# Side-chain replacements in a minibinder against pyridoxal phosphate homeostasis protein

The target was bacterial pyridoxal phosphate homeostasis protein.

Target sequence: MIEQNYNHIQKLICTAKTQYNRENENISLLAVSKKQPLTAIKEAYNLGQLDFGENFVQEGVEKIKELNNKNINWHFIGHIQSNKTRLISENFDWVHTVDRIKIAERLSKQRPEHANNLNICIQINVDDEKTKSGIDIKNVFDLCYVIDELPNLNLRGLMCLPMTRSDHEQQRQPFKVLKKLYEHLNKERFHLDTLSMGMTNDFSAAIQEGSTIIRIGTALFGPRDKS

Starting binder sequence: MTEEEKEKRKLEILPLVKELFKEYGYDSDDDDLDKSQVYSVFLDYLEEKGIDLDELLEEIDEDELESIFFYYSYYGDDEDKIKEFKKSLR

This is the structural model for those sequences.
């Protein structure tokens, strides 16, 4: 099941890349492994998957330590709890969900000196709802500036988690917002190379708008065991 | 505040998170659910239930309140995990 799903997803990504004239670009699949057993992660790894995303710090750290596989790139894609920043900074390679200065400062301070720099995406609120996750667009420049000056971090790009939309053109709208912001920041002074956007139901629209990381969970691993 | 009193307060929060999820129809397995947004809703919900948030945060650590909420938001549909978590609060 995982092999069939993996091959199918890779074909769909390839098709979207060709459709939108991005066939020569690298677009990464991030396997969202939340609530998946180690055996499922090992199976995907043996198929060639190197990037895995985890939503909950304790579960993610347990998997990272037990697998102990230096070839895997571990991405934290969940809510960053203030008291868990040390575990994130010590164990992950990427964090997609930084949306405030205090968290960036803690991740920087808590990153081991001998580790590679922690790769950071800033999560942007691209919806009209004030209480949605992510930093407000009007505040993004200040956060970028702070992260760019912090040691032990690499500011790589932006991330969004837009409200669900079923229409392709509607799906594109939040991704256009993120792409526009990304281009603006790079015109100013930053050297972003990452747009983490697009999931199972909207990754084609995300690829059309320049996504570099697609996040896929149950479409790869199958339904999660709920008991 | 004693450790026993903190434990009691922490155990009283978990049912409130469960009640919020049930009342608003939230699903801990929903990949599209913005759980940080739900946390903001939860804080308002506490005040709707007559719980003074400032007083509560003097009684328990804000980090502990956040930890209880996000654990439930992630594992809320897993009865064994919730049972294990309750033990860790004691």
């Amino acid at each position: 099941m995982i092999e069939q799903n993996y091959n199918h997803i890779q074909k769909l990504i390839c098709t979207a890349k060709t459709q939108y004239n991005r066939e020569n670009e690298n677009i990464s699949l991030l396997a969202v492994s939340k609530k998946q057993p180690l055996t499922a992660i090992k199976e995907a790894y043996n198929l060639g998957q190197l990037d895995f995303g985890e939503n909950f710090v304790q579960e993610g750290v347990e998997k990272i330590k037990e697998l102990n596989n230096k070839n895997i790139n571990w991405h934290f894609i969940g809510h960053i709890q203030s008291n868990k920043t040390r575990l994130i900074s010590e164990n992950f390679d990427w964090v997609h969900t930084v949306d405030r200065i205090k968290i960036a400062e803690r991740l920087s301070k808590q990153r081991p000196e001998h580790a590679n720099n922690l790769n950071i995406c800033i999560q942007i609120n691209v919806d009209d709802e004030k209480t949605k996750s992510g930093i407000d667009i009007k505040n993004v420049f200040d956060l970028c500036y702070v992260i760019d000056e912090l040691p032990n971090l690499n500011l790589r790009g932006l991330m969004c988690l837009p409200m669900t939309r079923s229409d392709h053109e509607q799906q594109r709208q939040p991704f256009k917002v993120l792409k526009k912001l990304y281009e603006h920041l790079n015109k100013e002074r930053f050297h972003l190379d990452t747009l983490s956007m697009g999931m199972t139901n909207d990754f084609s629209a995300a690829i059309q708008e320049g996504s570099t990381i697609i996040r896929i969970g149950t479409a790869l691993f199958g339904p999660r065991d709920k008991s | 505040m004693t450790e026993e009193e903190k434990e009691k307060r922490k155990l009283e929060i978990l049912p409130l998170v469960k009640e919020l999820f049930k009342e608003y129809g939230y699903d801990s397995d929903d990949d599209d659910l913005d759980k940080s947004q739900v946390y903001s809703v939860f804080l308002d919900y506490l005040e709707e239930k007559g719980i003074d948030l400032d007083e509560l945060l003097e009684e328990i650590d804000e980090d502990e309140l956040e930890s209880i909420f996000f654990y439930y938001s992630y594992y809320g549909d897993d009865e064994d995990k919730i049972k294990e978590f309750k033990k860790s609060l004691r």

All structures and binding outcomes were computed, not measured.

## Lys10 to Leu and Ser40 to Ile

Replacing Lys10 with Leu and Ser40 with Ile in the binder was predicted to make binding much weaker. Neither original residue, in helices 1 and 2 respectively, touched the target consistently, and no reliable complex emerged, so contacts did not explain the loss.

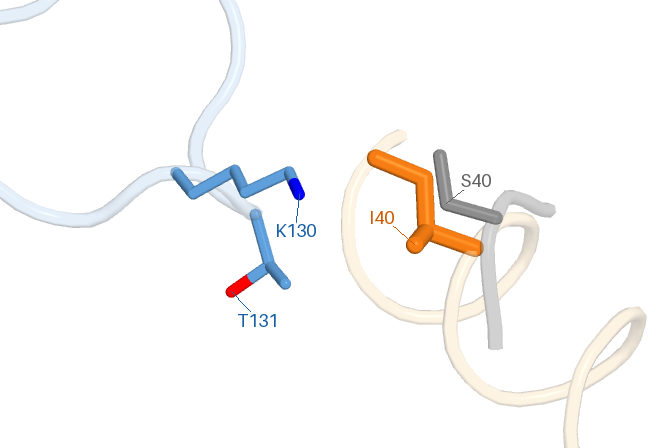
Ser40 to Ile near target Lys130 and Thr131, with the old side chain gray, the new one orange and target residues blue. Each close-up shows one of several predicted models, with close polar atoms joined by dashes; the text goes by what most predictions agree on, which may be fewer bonds.

## Asp29 to Lys and Gln37 to Arg

After Asp29 to Lys and Gln37 to Arg, the binder likely bound far more loosely. Loop residue Asp29 had formed a salt bridge with target Lys35, while Gln37 in helix 2 had hydrogen-bonded to target Glu129 and Thr131. The new placement was uncertain, but target Lys35 and Lys132 may have repelled the added positive charges.

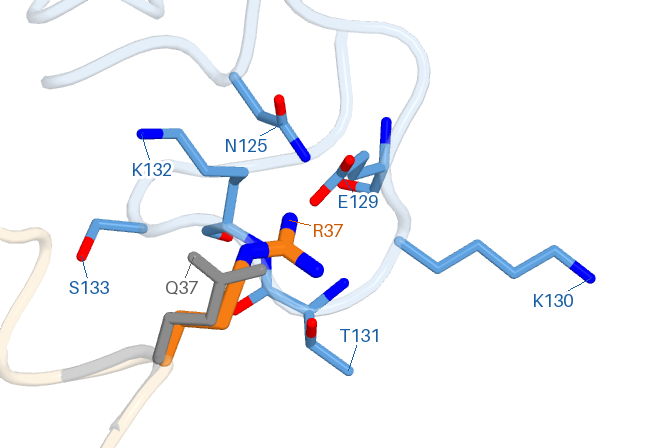
Gln37 to Arg, overlaid on the earlier complex near target Glu129, Thr131 and Lys132.

## Glu66 to Ser and Tyr71 to Phe

Glu66 to Ser and Tyr71 to Phe, both in helix 4, likely gave a much poorer binder than the best design so far. Glu66 had hydrogen-bonded to target His79, and Tyr71 had rested against target Phe56. No dependable arrangement was found. Serine's shorter reach or the missing tyrosine hydroxyl could have been responsible.

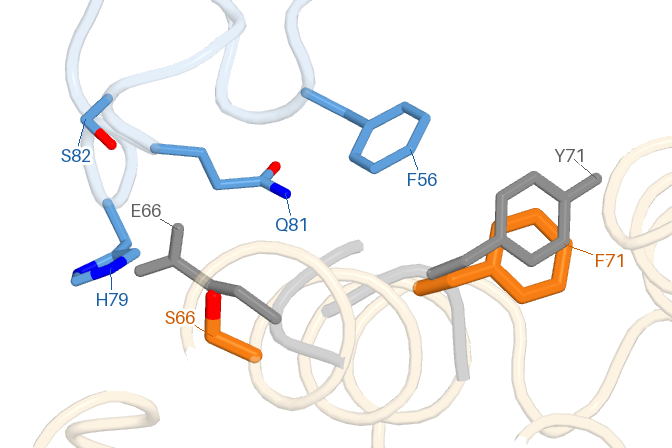
Glu66 to Ser and Tyr71 to Phe beside target Phe56, His79 and Gln81.

## Asp34 to Ser and Phe70 to Asp

Where Asp34 became Ser and Phe70 became Asp, predicted affinity fell sharply. Loop residue Asp34 had paired with target Lys132 and hydrogen-bonded to Ser133, while Phe70 in helix 4 had covered target His79 and Gln81. The binder could not be placed reliably, perhaps because both a salt bridge and an aromatic surface were removed.

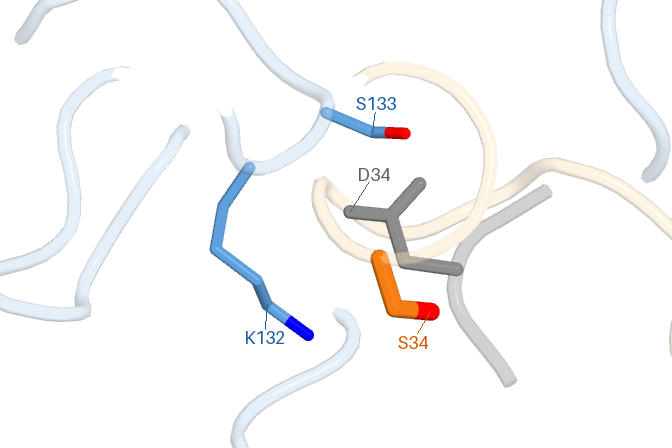
Asp34 to Ser, overlaid on the earlier complex beside target Lys132 and Ser133.

## Asp34 to Asn and Ser67 to Asn

With Asp34 to Asn and Ser67 to Asn, affinity was expected to decrease. Asn67 in helix 4 kept serine's hydrogen bond to target Gln81, but neutral Asn34 exchanged target Lys132 and Ser133 for Leu161. Binder Ser36 and Gln37 also lost hydrogen bonds, and new ones from binder Asp31 and Asp32 apparently did not compensate.

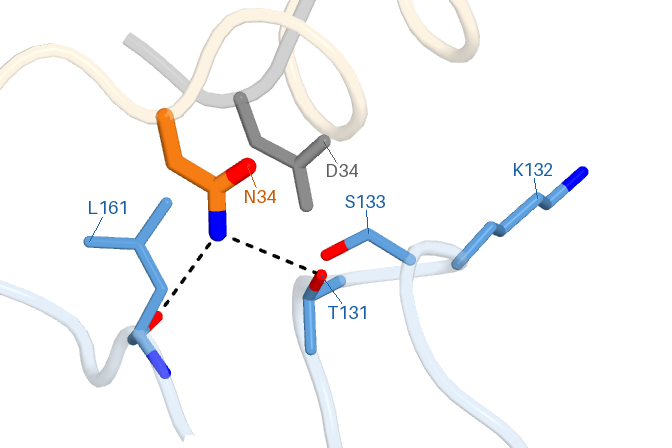
Asp34 to Asn among target Lys132, Ser133 and Leu161.

## Ser67 to Gln and Tyr75 to Phe

With Ser67 to Gln and Tyr75 to Phe applied in helix 4, modelled binding was greatly reduced. Tyr75 had touched target Phe56 and hydrogen-bonded to Glu59, which phenylalanine's ring cannot do. Without a trustworthy complex, that loss could not be separated from possible crowding by glutamine near target Gln81.

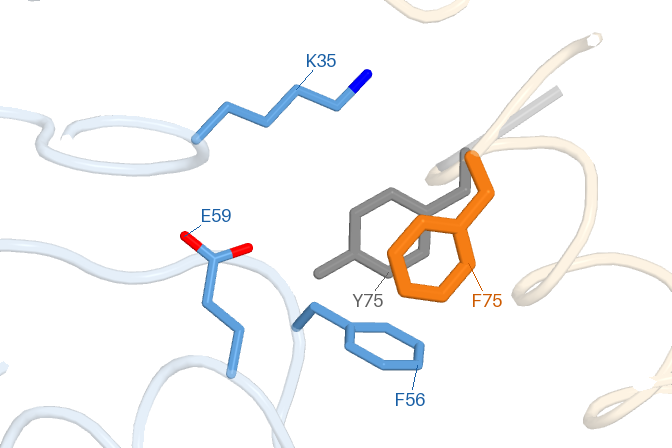
Tyr75 to Phe beside target Lys35, Phe56 and Glu59.

## Asp34 to His and Phe70 to Ser

Introducing Asp34 to His and Phe70 to Ser was predicted to make binding much weaker. The binding geometry remained unresolved, but histidine lacked the negative charge that had complemented target Lys132, and serine was probably too small to cover target His79 and Gln81.

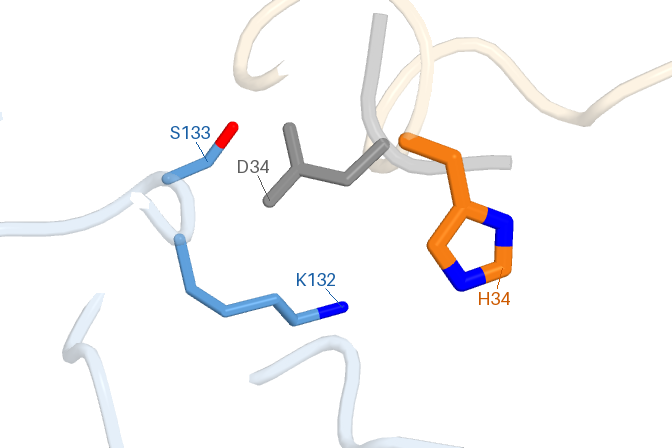
Asp34 to His, overlaid on the earlier complex beside target Lys132 and Ser133.

## Asp32 to Glu and Ser36 to Gly

After Asp32 to Glu and Ser36 to Gly, the binder likely bound about as before. The longer Glu32 preserved the loop's hydrogen bond to target Thr164 and added packing there. Gly36 in helix 2 gave up a hydrogen bond to target His79, and binder Asp29 lost its backbone bond to target Arg224. Gains and losses seemed to balance, and the pair was not kept.

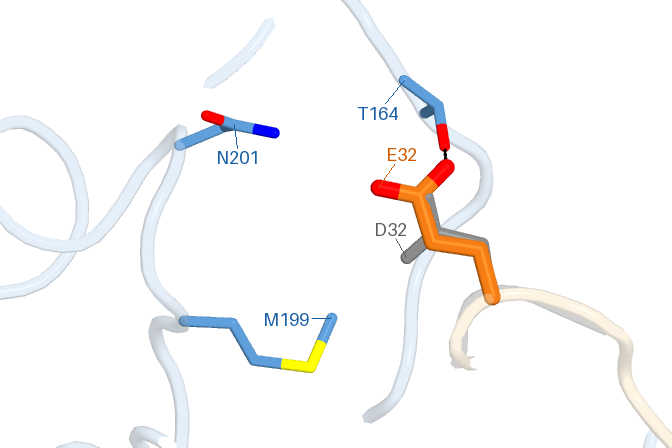
Asp32 to Glu near target Thr164, Met199 and Asn201.

## Glu66 to His and Asp78 to Glu

Glu66 to His and Asp78 to Glu likely gave a much poorer binder than the best design so far. Loop residue Asp78 had only grazed target Ser227, whereas Glu66 had engaged target His79 and Gln81. Histidine was therefore the more plausible cause, although no convincing complex was available to support this.

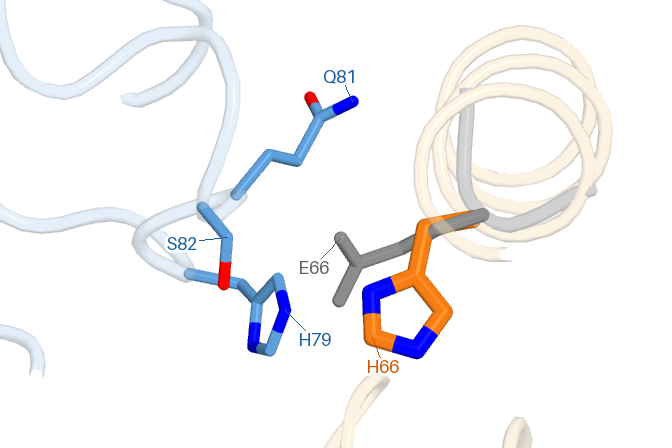
Glu66 to His, overlaid on the earlier complex near target His79, Gln81 and Ser82.

## Asp29 to Gly and Tyr74 to Asn

Where Asp29 became Gly and Tyr74 became Asn, computed affinity dropped steeply. Tyr74 in helix 4 had nestled among target Lys34, Lys35, Phe56 and Glu59, hydrogen-bonding to Lys35 and Glu59. The new fit was uncertain, but asparagine probably could not fill that space, and glycine could not form the salt bridge to target Lys35.

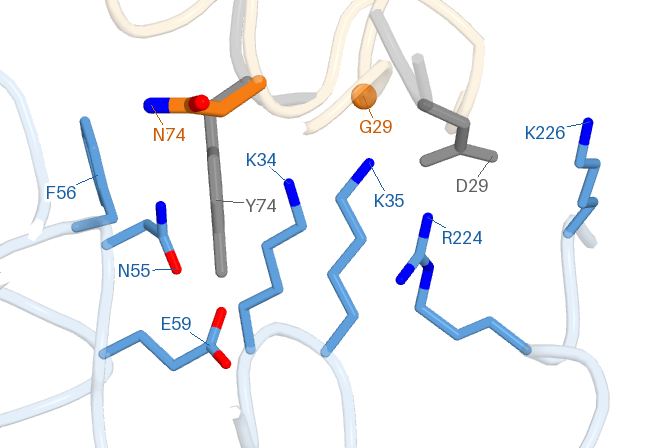
Tyr74 to Asn and Asp29 to Gly, overlaid on the earlier complex near target Lys35, Phe56, Glu59 and Arg224.

## Asp29 to Val and Glu66 to Thr

Following Asp29 to Val and Glu66 to Thr, affinity was expected to decrease greatly. No reliable placement emerged. Valine offered no charge to target Lys35, and threonine may have been too short to reach target His79. The starting sequence remained the best design so far.

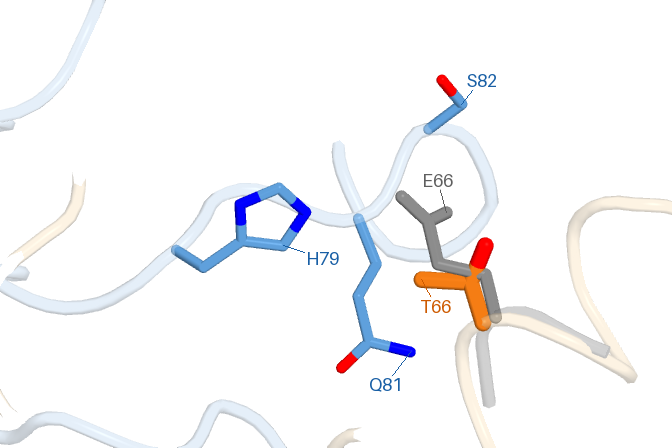
Glu66 to Thr, overlaid on the earlier complex near target His79, Gln81 and Ser82.

## Lys35 to Glu and Ser40 to Ile

With Lys35 to Glu and Ser40 to Ile applied in binder helix 2, predicted binding was greatly enhanced. Binder Lys35 had sat close to target Lys34, so reversing its charge plausibly relieved repulsion, although Glu35 made only slight contact. Ile40 packed against target Thr131, and binder Asp31 traded its salt bridge with target Lys34 for hydrogen bonds to Thr218.

Ile40 had fared badly alongside Leu10, showing why a paired outcome cannot be assigned to one member. Glu35 and Ile40 were both carried forward.

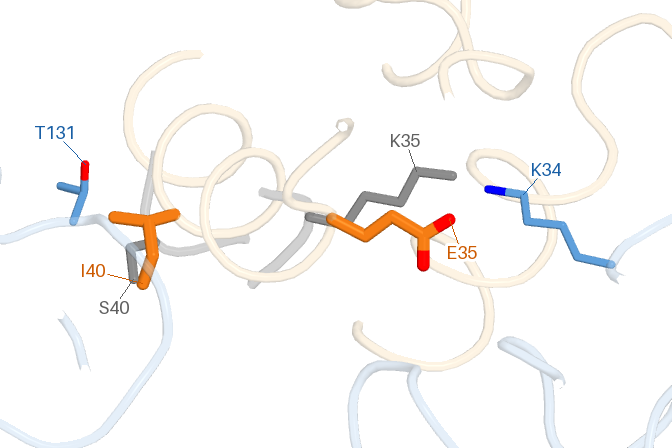
Lys35 to Glu and Ser40 to Ile beside target Lys34 and Thr131.

## Asp34 to Met and Tyr71 to Trp

Adding Asp34 to Met and Tyr71 to Trp to this design was predicted to make binding much weaker. Methionine could not reproduce aspartate's polar contacts with target Lys132 and Ser133, and tryptophan may have crowded target Phe56. The complex was too uncertain to distinguish these explanations.

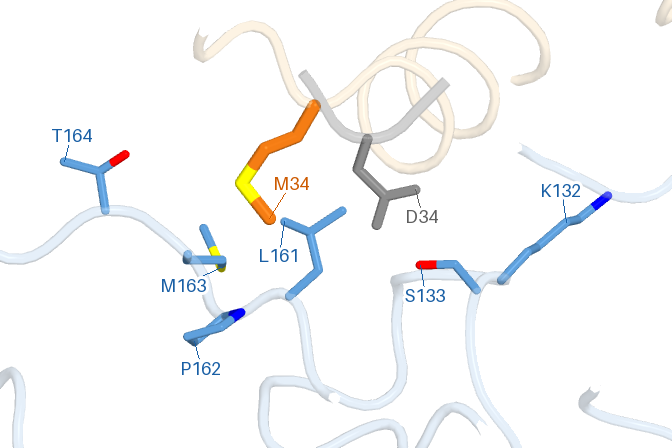
Asp34 to Met near target Lys132, Ser133 and Leu161.

## Asp29 to Gly, Asp31 to Pro and Ile40 to Leu

After Asp29 to Gly, Asp31 to Pro and Ile40 to Leu, the binder likely bound far more loosely. Leu40 still touched target Thr131, but removing the aspartates cost salt bridges to target Lys35, Arg224 and Lys226. Pro31 lay against target Lys34 and Arg224, while binder Asp34 lost its bonds to target Ser133. New contacts apparently could not replace the loop's charged anchors.

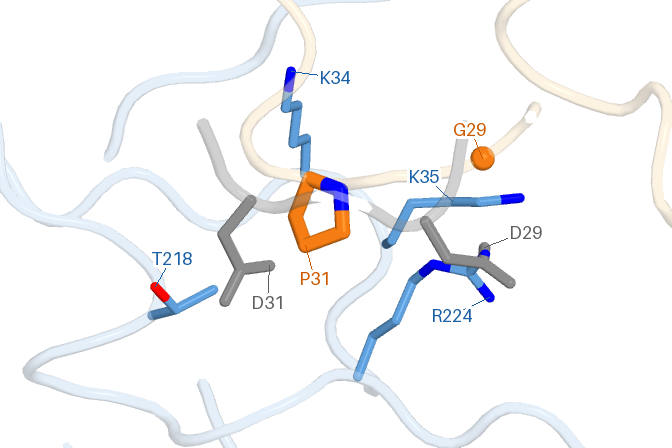
Asp31 to Pro and Asp29 to Gly near target Lys34, Lys35, Thr218 and Arg224, with the old binder overlaid on the new complex.

## Ser36 to Gly and Gln37 to Ser

Ser36 to Gly and Gln37 to Ser likely gave a better binder than the best design so far. The shorter Ser37 hydrogen-bonded to target Ser133 instead of Thr131. Gly36 surrendered its bond to target His79, but binder Glu35 gained one to that residue's backbone, and binder Val41 reached target Thr131. Since Gly36 had brought no gain alongside Glu32, Ser37 or the combination may have mattered. Both were kept.

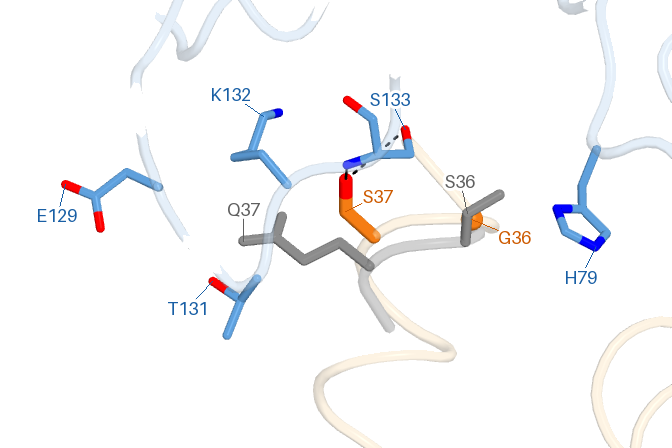
Gln37 to Ser and Ser36 to Gly near target His79, Thr131, Lys132 and Ser133.

## Asp61 to Ser, Ser67 to Asp and Asp77 to Asn

Where Asp61 became Ser, Ser67 became Asp and Asp77 became Asn, predicted affinity climbed. Ser67 had by then only brushed target Gln81 and Asn83, whereas Asp67 hydrogen-bonded to both and formed a salt bridge with target Lys84. Its charge, absent from the earlier Asn and Gln replacements, offered a plausible explanation. Loop positions 61 and 77 made no persistent contact, though indirect effects remained possible. All three replacements were kept.

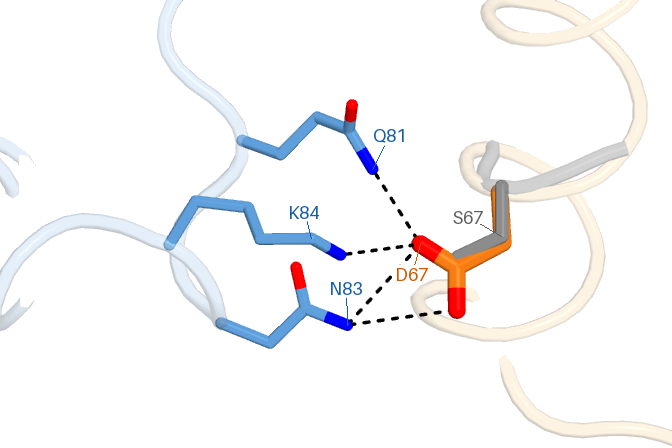
Ser67 to Asp beside target Gln81, Asn83 and Lys84.

## Asp34 to Trp and Phe70 to Val

With Asp34 to Trp and Phe70 to Val, affinity was expected to decrease greatly. Trp34 packed broadly, including against target Ile77, His79 and Leu161, but forfeited the salt bridge to Lys132. Val70 touched target Phe56 and Gln81 but no longer His79, and binder Asp31 and Glu35 lost bonds to the target backbone. The added bulk apparently did not repay these losses.

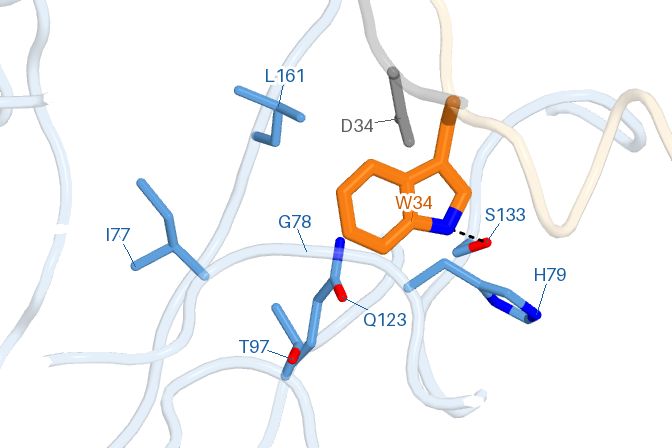
Asp34 to Trp among target Ile77, His79, Ser133 and Leu161.

## The resulting design

The best design overall combined Lys35 to Glu, Ser36 to Gly, Gln37 to Ser, Ser40 to Ile, Asp61 to Ser, Ser67 to Asp and Asp77 to Asn. It was predicted to bind far better than the start, with a confidently modelled interface.

Final binder sequence: MTEEEKEKRKLEILPLVKELFKEYGYDSDDDDLDEGSVYIVFLDYLEEKGIDLDELLEEISEDELEDIFFYYSYYGNDEDKIKEFKKSLR

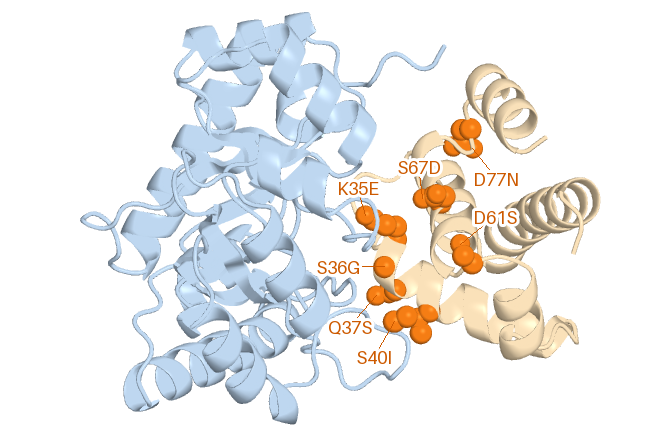
The final complex, with the target pale blue, the binder pale orange and side chains differing from the start as orange spheres.

## What this target wants from a binder

The predictions favored acidic binder residues facing the target's positive charges: Asp29 with Lys35, Asp31 with Arg224, Asp34 with Lys132 and Asp67 with Lys84. In helix 2, they favored Glu35 against target His79, small residues at 36 and 37, with Ser37 bonding to target Ser133, and nonpolar Ile40 and Val41 against target Thr131. In helix 4, they favored aromatic rings: Phe70 over target His79 and Gln81, and Tyr71, Tyr74 and Tyr75 around target Phe56, the last two also bonding to target Glu59.

They disfavored positive charge near the target's lysines, smaller residues at binder positions 70 and 74, and every design that replaced Asp29, Asp34 or Glu66, although Glu66 was not among the final contacts. Because replacements always came in groups, each single-position preference remained an inference.